User: What surface does this nanobody cover on its target, the LmrA/YxaF-like C-terminal domain-containing transcriptional regulator from Streptosporangiales?

Target: MDGCPVTTTALETVGRAPDIQQAVAQAFEHWRGLVSDRLRRAGIAEDDARDLACTVINTLEGAELAAQFSRTEKPLEIAGTHLARLINSYR

Starting binder: QLQLVESGGGLVQAGGSMRLSCAASGTFLLRSVGWHRQAPGKQRELVAKIDLGGPDYDDSVKGRFTISRDNTKNTVYLQMNSLKVEDTAVYYCAATSLLGPSETYWGQGTQVTVSS

Predicted starting complex, target first:
Amino acid sequence: MDGCPVTTTALETVGRAPDIQQAVAQAFEHWRGLVSDRLRRAGIAEDDARDLACTVINTLEGAELAAQFSRTEKPLEIAGTHLARLINSYR
Amino acid sequence: QLQLVESGGGLVQAGGSMRLSCAASGTFLLRSVGWHRQAPGKQRELVAKIDLGGPDYDDSVKGRFTISRDNTKNTVYLQMNSLKVEDTAVYYCAATSLLGPSETYWGQGTQVTVSS
């Protein structure tokens, strides 16, 4: 089961290490920007690309957690399928 | 630790068609997944890739090859039409994170041979 090291660190350090928590938050914001930029280059309008990027990152973070608890890749497969359909609806 | 398994290669006549598959042990959504090929004595070259923003193709295959993905099976396909002898190569599936740092995962490769 592949977990994102940044997401795992965030969950383990919430409320205990403010400088690590800030670095993790900055990484999530950077990742959201990368996804948003890619969606804009694919022709999706700026506001939609920003909101979709947030949705993509947040959903995959939750799916990674669910996959770890359930010891299966199924939550990630479900997330991937429906995020792809969602993105395509904006084209 | 993403594992990639290619299938679908083999021998085909020039002008024919073939479909390659690359199955993964995890999701492709935030990955750029694609095919590289290496002919004998040549450098490995990108053929096609696909990510959440859509496909990109090398100019030498545009109009002949189509890359697609099926997220329910974590599989990427390369449909190769109008094959030419110069398409003969070992085809490797590769996946790279869109979120960097870029670690590239490679499959074992599958031979495609186009005979005249």

Advisor: It covers a largely hydrophobic, helical surface. In the binder's CDR1 loop, L29 lies against target L60, G80 and L83, and L30 against L60. In CDR2, D51 forms a salt bridge with target R38, while L52 meets R38 and L39. L99 in CDR3 rests on target W31, and framework N71 and T72 touch target G80 and T81. Numbering is sequential along each chain, not an antibody scheme.

All structures and binding effects here are computed and would need experiments to confirm them. Each trial is compared with the best design so far, the reference.

User: Binder S32 in CDR1 has no steady target contact. Does S32->D leave binding unchanged?

Advisor: No, predicted binding goes down, and no reliable pose emerges. Serine has no lasting contact to lose, so the cause is unclear.

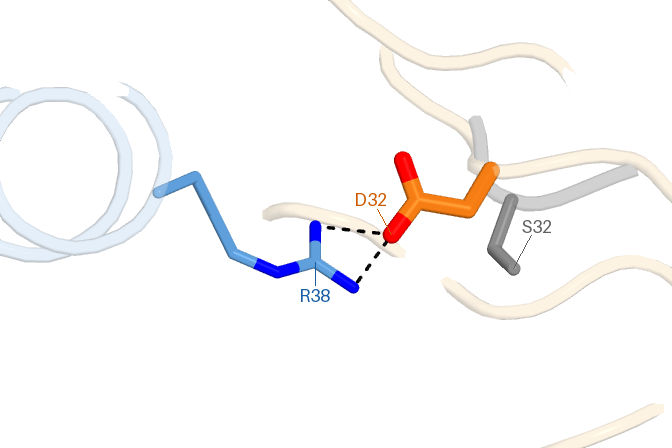
S32->D near target R38, with the old side chain gray, the new one orange and target residues blue. Only one of the repeated predictions is pictured each time, with dashes for its possible hydrogen bonds; the text follows the consensus of the predictions, so the two can differ.

User: Binder L29 sits against target L60, G80 and L83. Is L29->P tolerated without loss of affinity?

Advisor: No, predicted affinity is lost, and the binder's placement becomes uncertain. Proline lacks leucine's reach and constrains the backbone, either of which could spoil the fit.

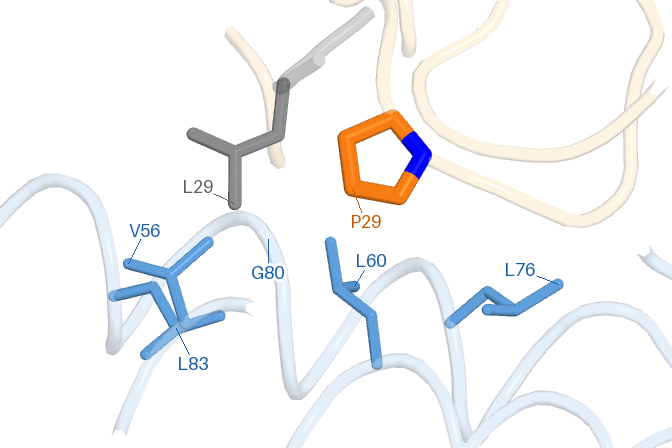
L29->P laid onto the reference pose, with target L60, G80 and L83.

User: In CDR3, binder L98 grazes target L34, and L99 rests on target W31. Is binding better with L98->I and L99->G together?

Advisor: Yes, it is predicted to be better, and this becomes the reference. I98 lies against target L34 and R38 and makes a backbone hydrogen bond to W31, while G99 only brushes W31 and L34. Binder L30 gains target W31 and V35, and binder L29 trades L60 and G80 for A84. The repacking may explain the gain, but this trial cannot credit either substitution alone.

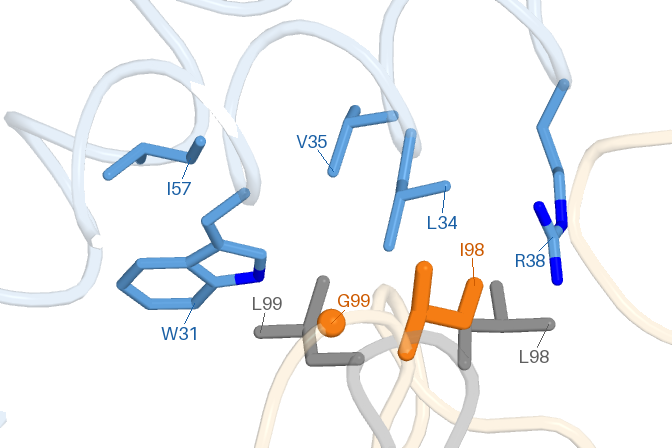
L98->I and L99->G, with target W31, L34 and R38.

User: Binder F28 in CDR1 makes no lasting contact. Does F28->I help or hurt?

Advisor: It helps predicted binding and is carried forward. Isoleucine has no steady partner on the target either, so the contacts do not explain the gain.

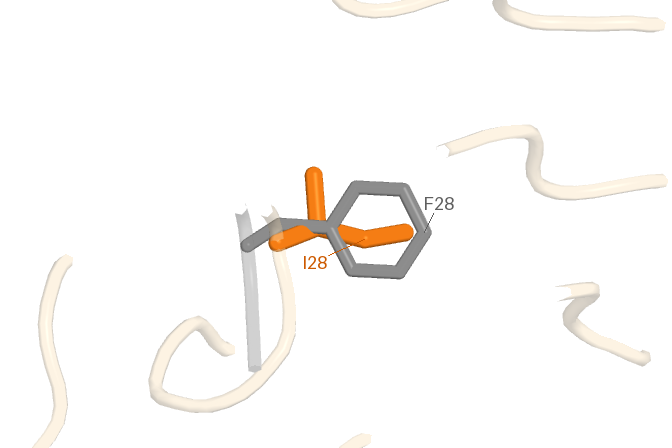
F28->I, with no target residue close enough to draw.

User: Binder L52 in CDR2 now touches target R38 and I87. Give me a call on L52->V: keep, cut, or indifferent?

Advisor: Cut; predicted binding worsens. V52 meets target R38 and L39, with a backbone hydrogen bond to R91. Binder L29 gains target I87, and binder P55 makes a backbone hydrogen bond to target R41. Despite these additions, the shorter valine may fill the site less well.

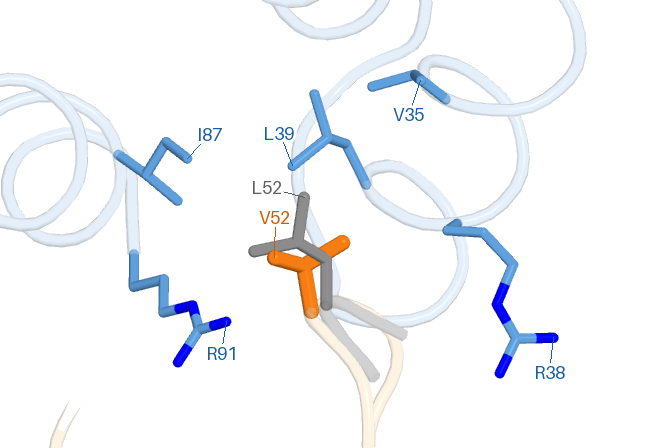
L52->V, with target R38, L39, I87 and R91.

User: Binder G53 in CDR2 skims target R38, R41 and A42. Does G53->D leave binding unchanged?

Advisor: No, computed binding goes down. Yet D53 lies against both arginines and forms a salt bridge with R41, and binder L29 gains target I87. Stripping water from the carboxylate, or losing glycine's backbone freedom, may cost more than the bridge returns.

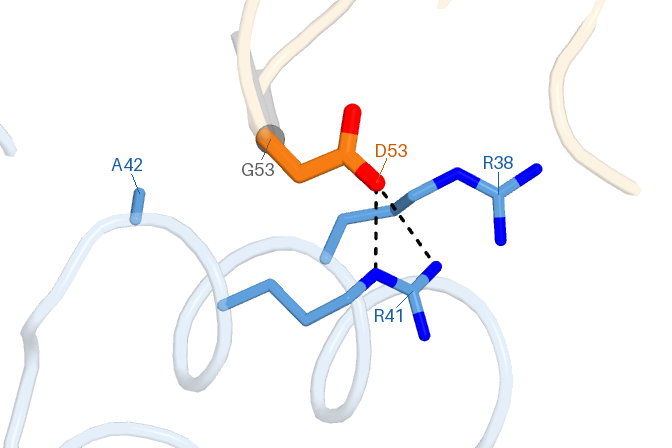
G53->D, with target R38, R41 and A42.

User: Binder D51 pairs with target R38, and G53 lightly touches target R38, R41 and A42. Are D51->W and G53->Y tolerated together?

Advisor: No, predicted affinity falls sharply, with no dependable pose. Removing the salt bridge and crowding the loop with two aromatic rings are both plausible causes, which this pair cannot separate.

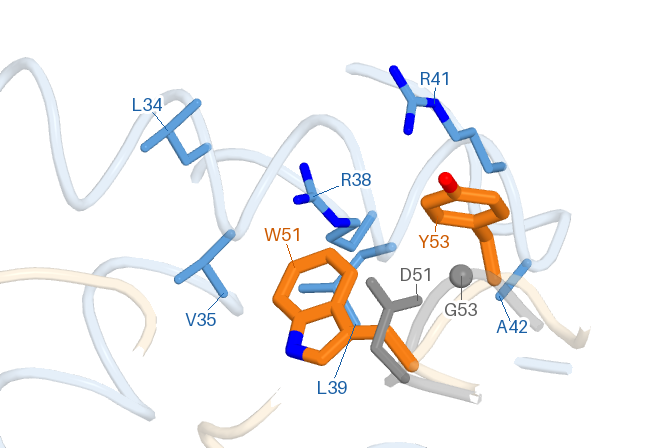
D51->W and G53->Y laid onto the reference pose, with target R38, R41 and A42.

User: Binder S32 still lacks a steady contact. Does the nanobody bind better with S32->E?

Advisor: Yes, modelled binding is better, and E32 joins the reference. It has no steady contact itself, though binder L29 gains target I87. Since aspartate fares worse here, charge alone is an unlikely explanation. Glutamate's extra length may suit the loop, or the intervening substitutions may matter.

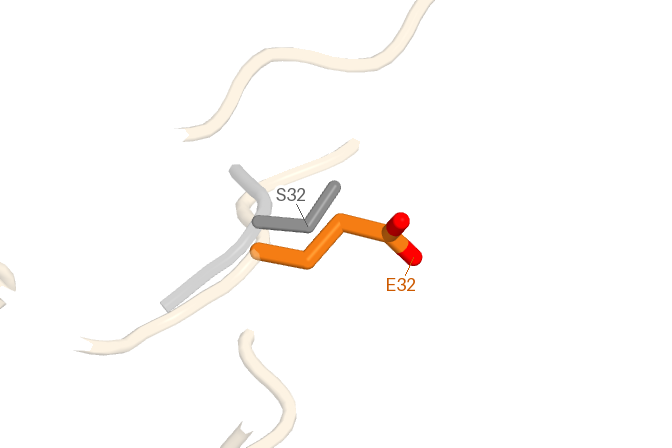
S32->E, with no target residue near enough to show.

User: Binder L30 nestles against target V35, V56 and L60, and binder L52 against R38. Do L30->V and L52->F together help or hurt?

Advisor: They hurt predicted binding badly, leaving the pose unresolved. Valine may fall short of the hydrophobic patch, or phenylalanine may crowd its site; neither can be singled out.

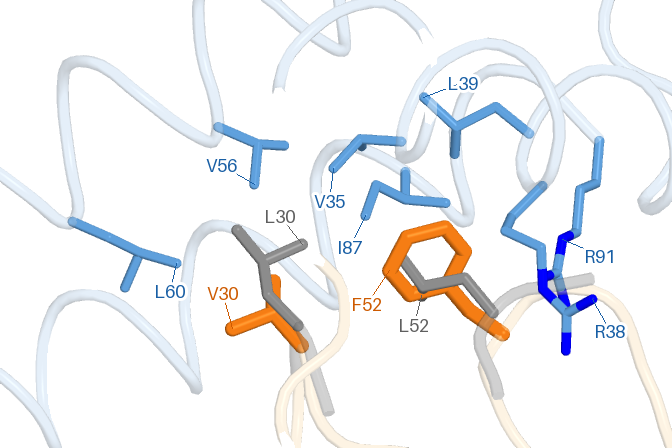
L30->V and L52->F, with target V35, R38, V56 and L60.

User: Take binder L30 alone, on target V35, V56 and L60. What is the call on L30->D: keep, cut, or indifferent?

Advisor: Cut; predicted binding is far worse, and the binder cannot be placed reliably. Burying a charge among nonpolar side chains is probably costly.

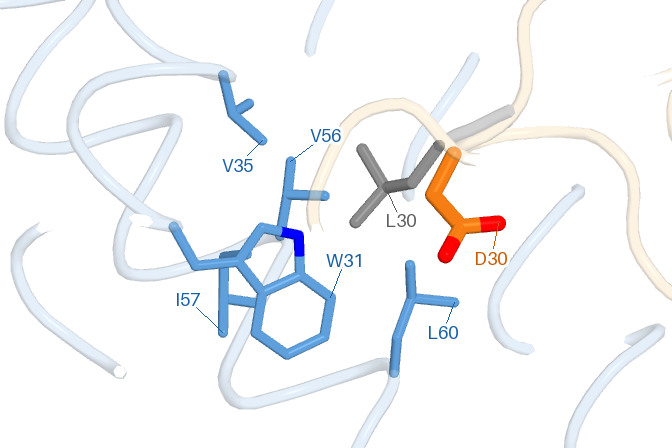
L30->D, with target V35, V56 and L60.

User: Binder G53 just brushes target R38, R41 and A42. Does G53->W leave binding unchanged?

Advisor: No, computed binding drops steeply, without a trustworthy pose. Together with the aspartate result, this suggests that the position needs glycine's small size or flexibility.

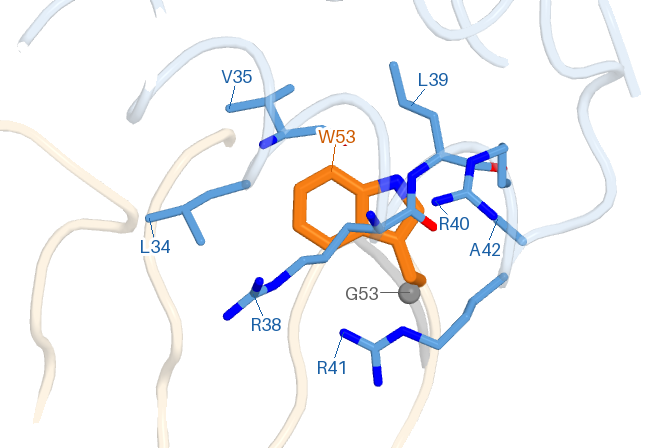
G53->W laid onto the reference pose, with target R38, R41 and A42.

User: Binder L29 now lies on target L83, A84 and I87. Is L29->H tolerated without loss of affinity?

Advisor: No, a large loss is predicted, and the binding geometry is uncertain. Histidine's flat, polar ring is probably a poor match for these aliphatic residues.

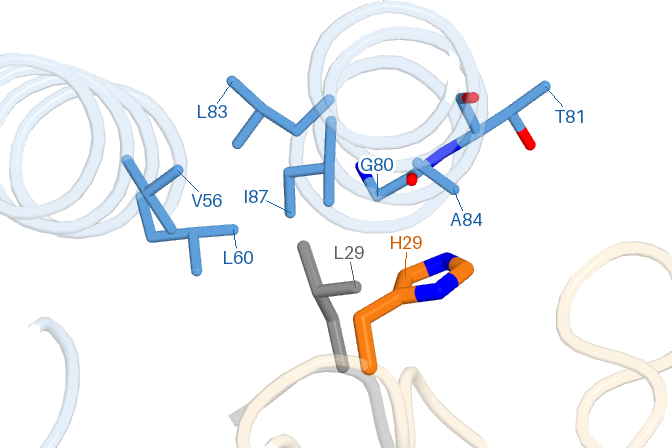
L29->H laid onto the reference pose, with target L83, A84 and I87.

User: Binder P101 in CDR3 has no stable target contact. Is binding better with P101->W?

Advisor: No, it is predicted to be worse, although W101 reaches target W31 and binder I98 picks up target L34. Proline may hold the loop in a shape worth more than the added contacts.

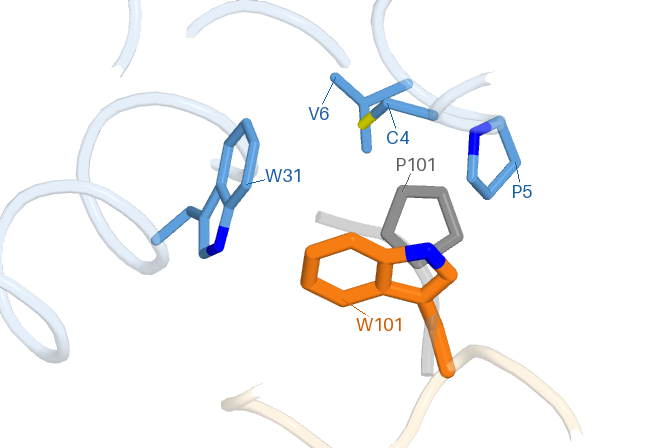
P101->W, with target C4, P5, V6 and W31.

User: Binder G99 only grazes target W31. Does G99->L help or hurt?

Advisor: It helps predicted binding, so the starting leucine returns to the reference. L99 lies against target W31 and I57, probably covering nonpolar surface that glycine leaves open, while binder L29 loses target I87. This suggests that L98->I drives the earlier paired gain.

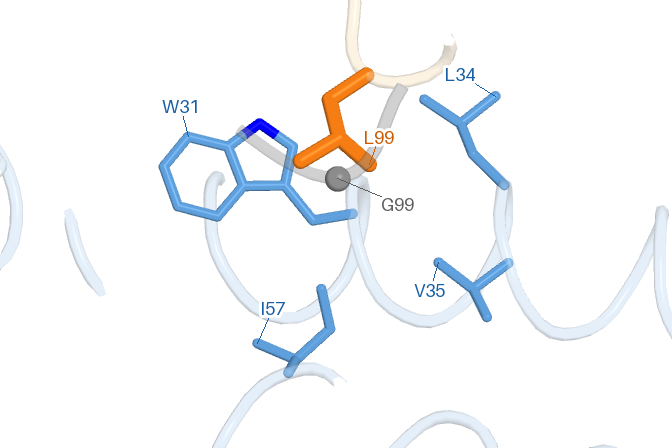
G99->L, with target W31, L34, V35 and I57.

User: Binder T27 in CDR1 skims target L76 and G80, and binder D51 bridges to R38. Give me a call on T27->M with D51->E: keep, cut, or indifferent?

Advisor: Cut; modelled binding worsens. M27 settles against target L60 and G80, and E51 keeps both the packing and the salt bridge with R38. The contacts do not explain the loss, and either substitution could be responsible.

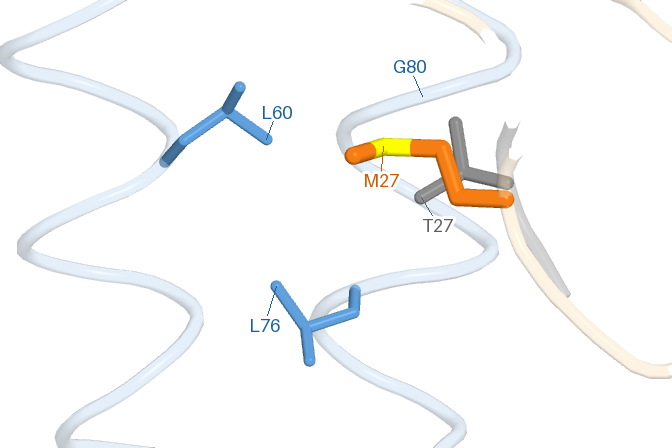
T27->M, with target L60, L76 and G80.

User: Binder L30 still meets target V35, V56 and L60. Does L30->Y leave binding unchanged?

Advisor: No, predicted binding falls a long way, and no convincing pose appears. Tyrosine's ring and hydroxyl may be too bulky and polar for a patch that accommodates leucine.

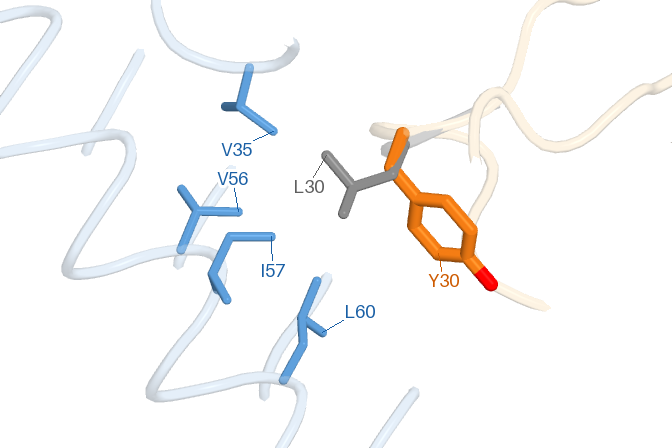
L30->Y laid onto the reference pose, with target V35, V56, I57 and L60.

User: Binder L29 rests on target L83 and A84. Is L29->T tolerated without loss of affinity?

Advisor: No, predicted affinity is far lower. The binder shifts, putting T29 on target L60 and G80. Binder T27 gains target L76, and hydrogen bonds join binder G53's backbone to target R91 and binder N71 to target G80's backbone. However, binder L30 loses target V56, and both L52 and I98 come off target R38. Leucine's nonpolar reach probably helps seat all three loops.

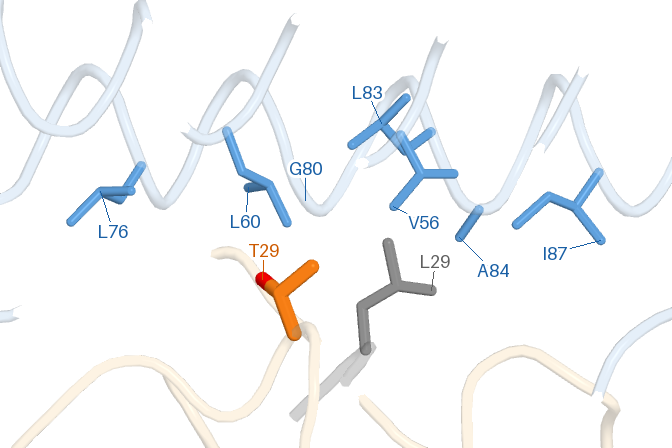
L29->T, with target L60, G80, L83 and A84.

User: Which design is best overall?

Advisor: The one carrying F28->I, S32->E and L98->I, with leucine retained at 99. It is predicted to bind far better than the start, and its interface is modelled with confidence.

Final binder: QLQLVESGGGLVQAGGSMRLSCAASGTILLREVGWHRQAPGKQRELVAKIDLGGPDYDDSVKGRFTISRDNTKNTVYLQMNSLKVEDTAVYYCAATSILGPSETYWGQGTQVTVSS

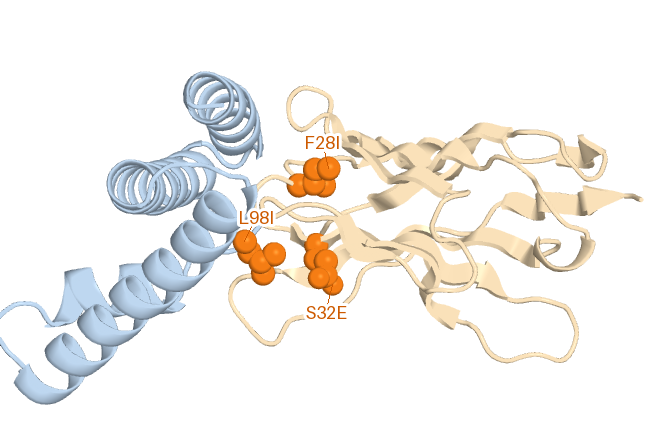
The final complex, with the target pale blue, the binder pale orange and side chains that differ from the start as orange spheres.

User: What does this target want from a binder?

Advisor: The predictions favor aliphatic side chains on its helices: binder L29 on target L83 and A84, binder L30 on V35, V56 and L60, and binder L99 on W31 and I57. Target R38 gathers binder L52, I98 and the acidic D51, while framework T72 rests on target T81. Binder I28 and E32 are favored too, without steady contacts of their own.

The predictions argue against proline or polar residues at binder position 29, aspartate or tyrosine at 30, shortening L52, and replacing G53 or P101 with something larger. Added contacts, even a salt bridge, do not guarantee a gain, so the favored approach is to preserve the leucine packing and the existing pairing with target R38.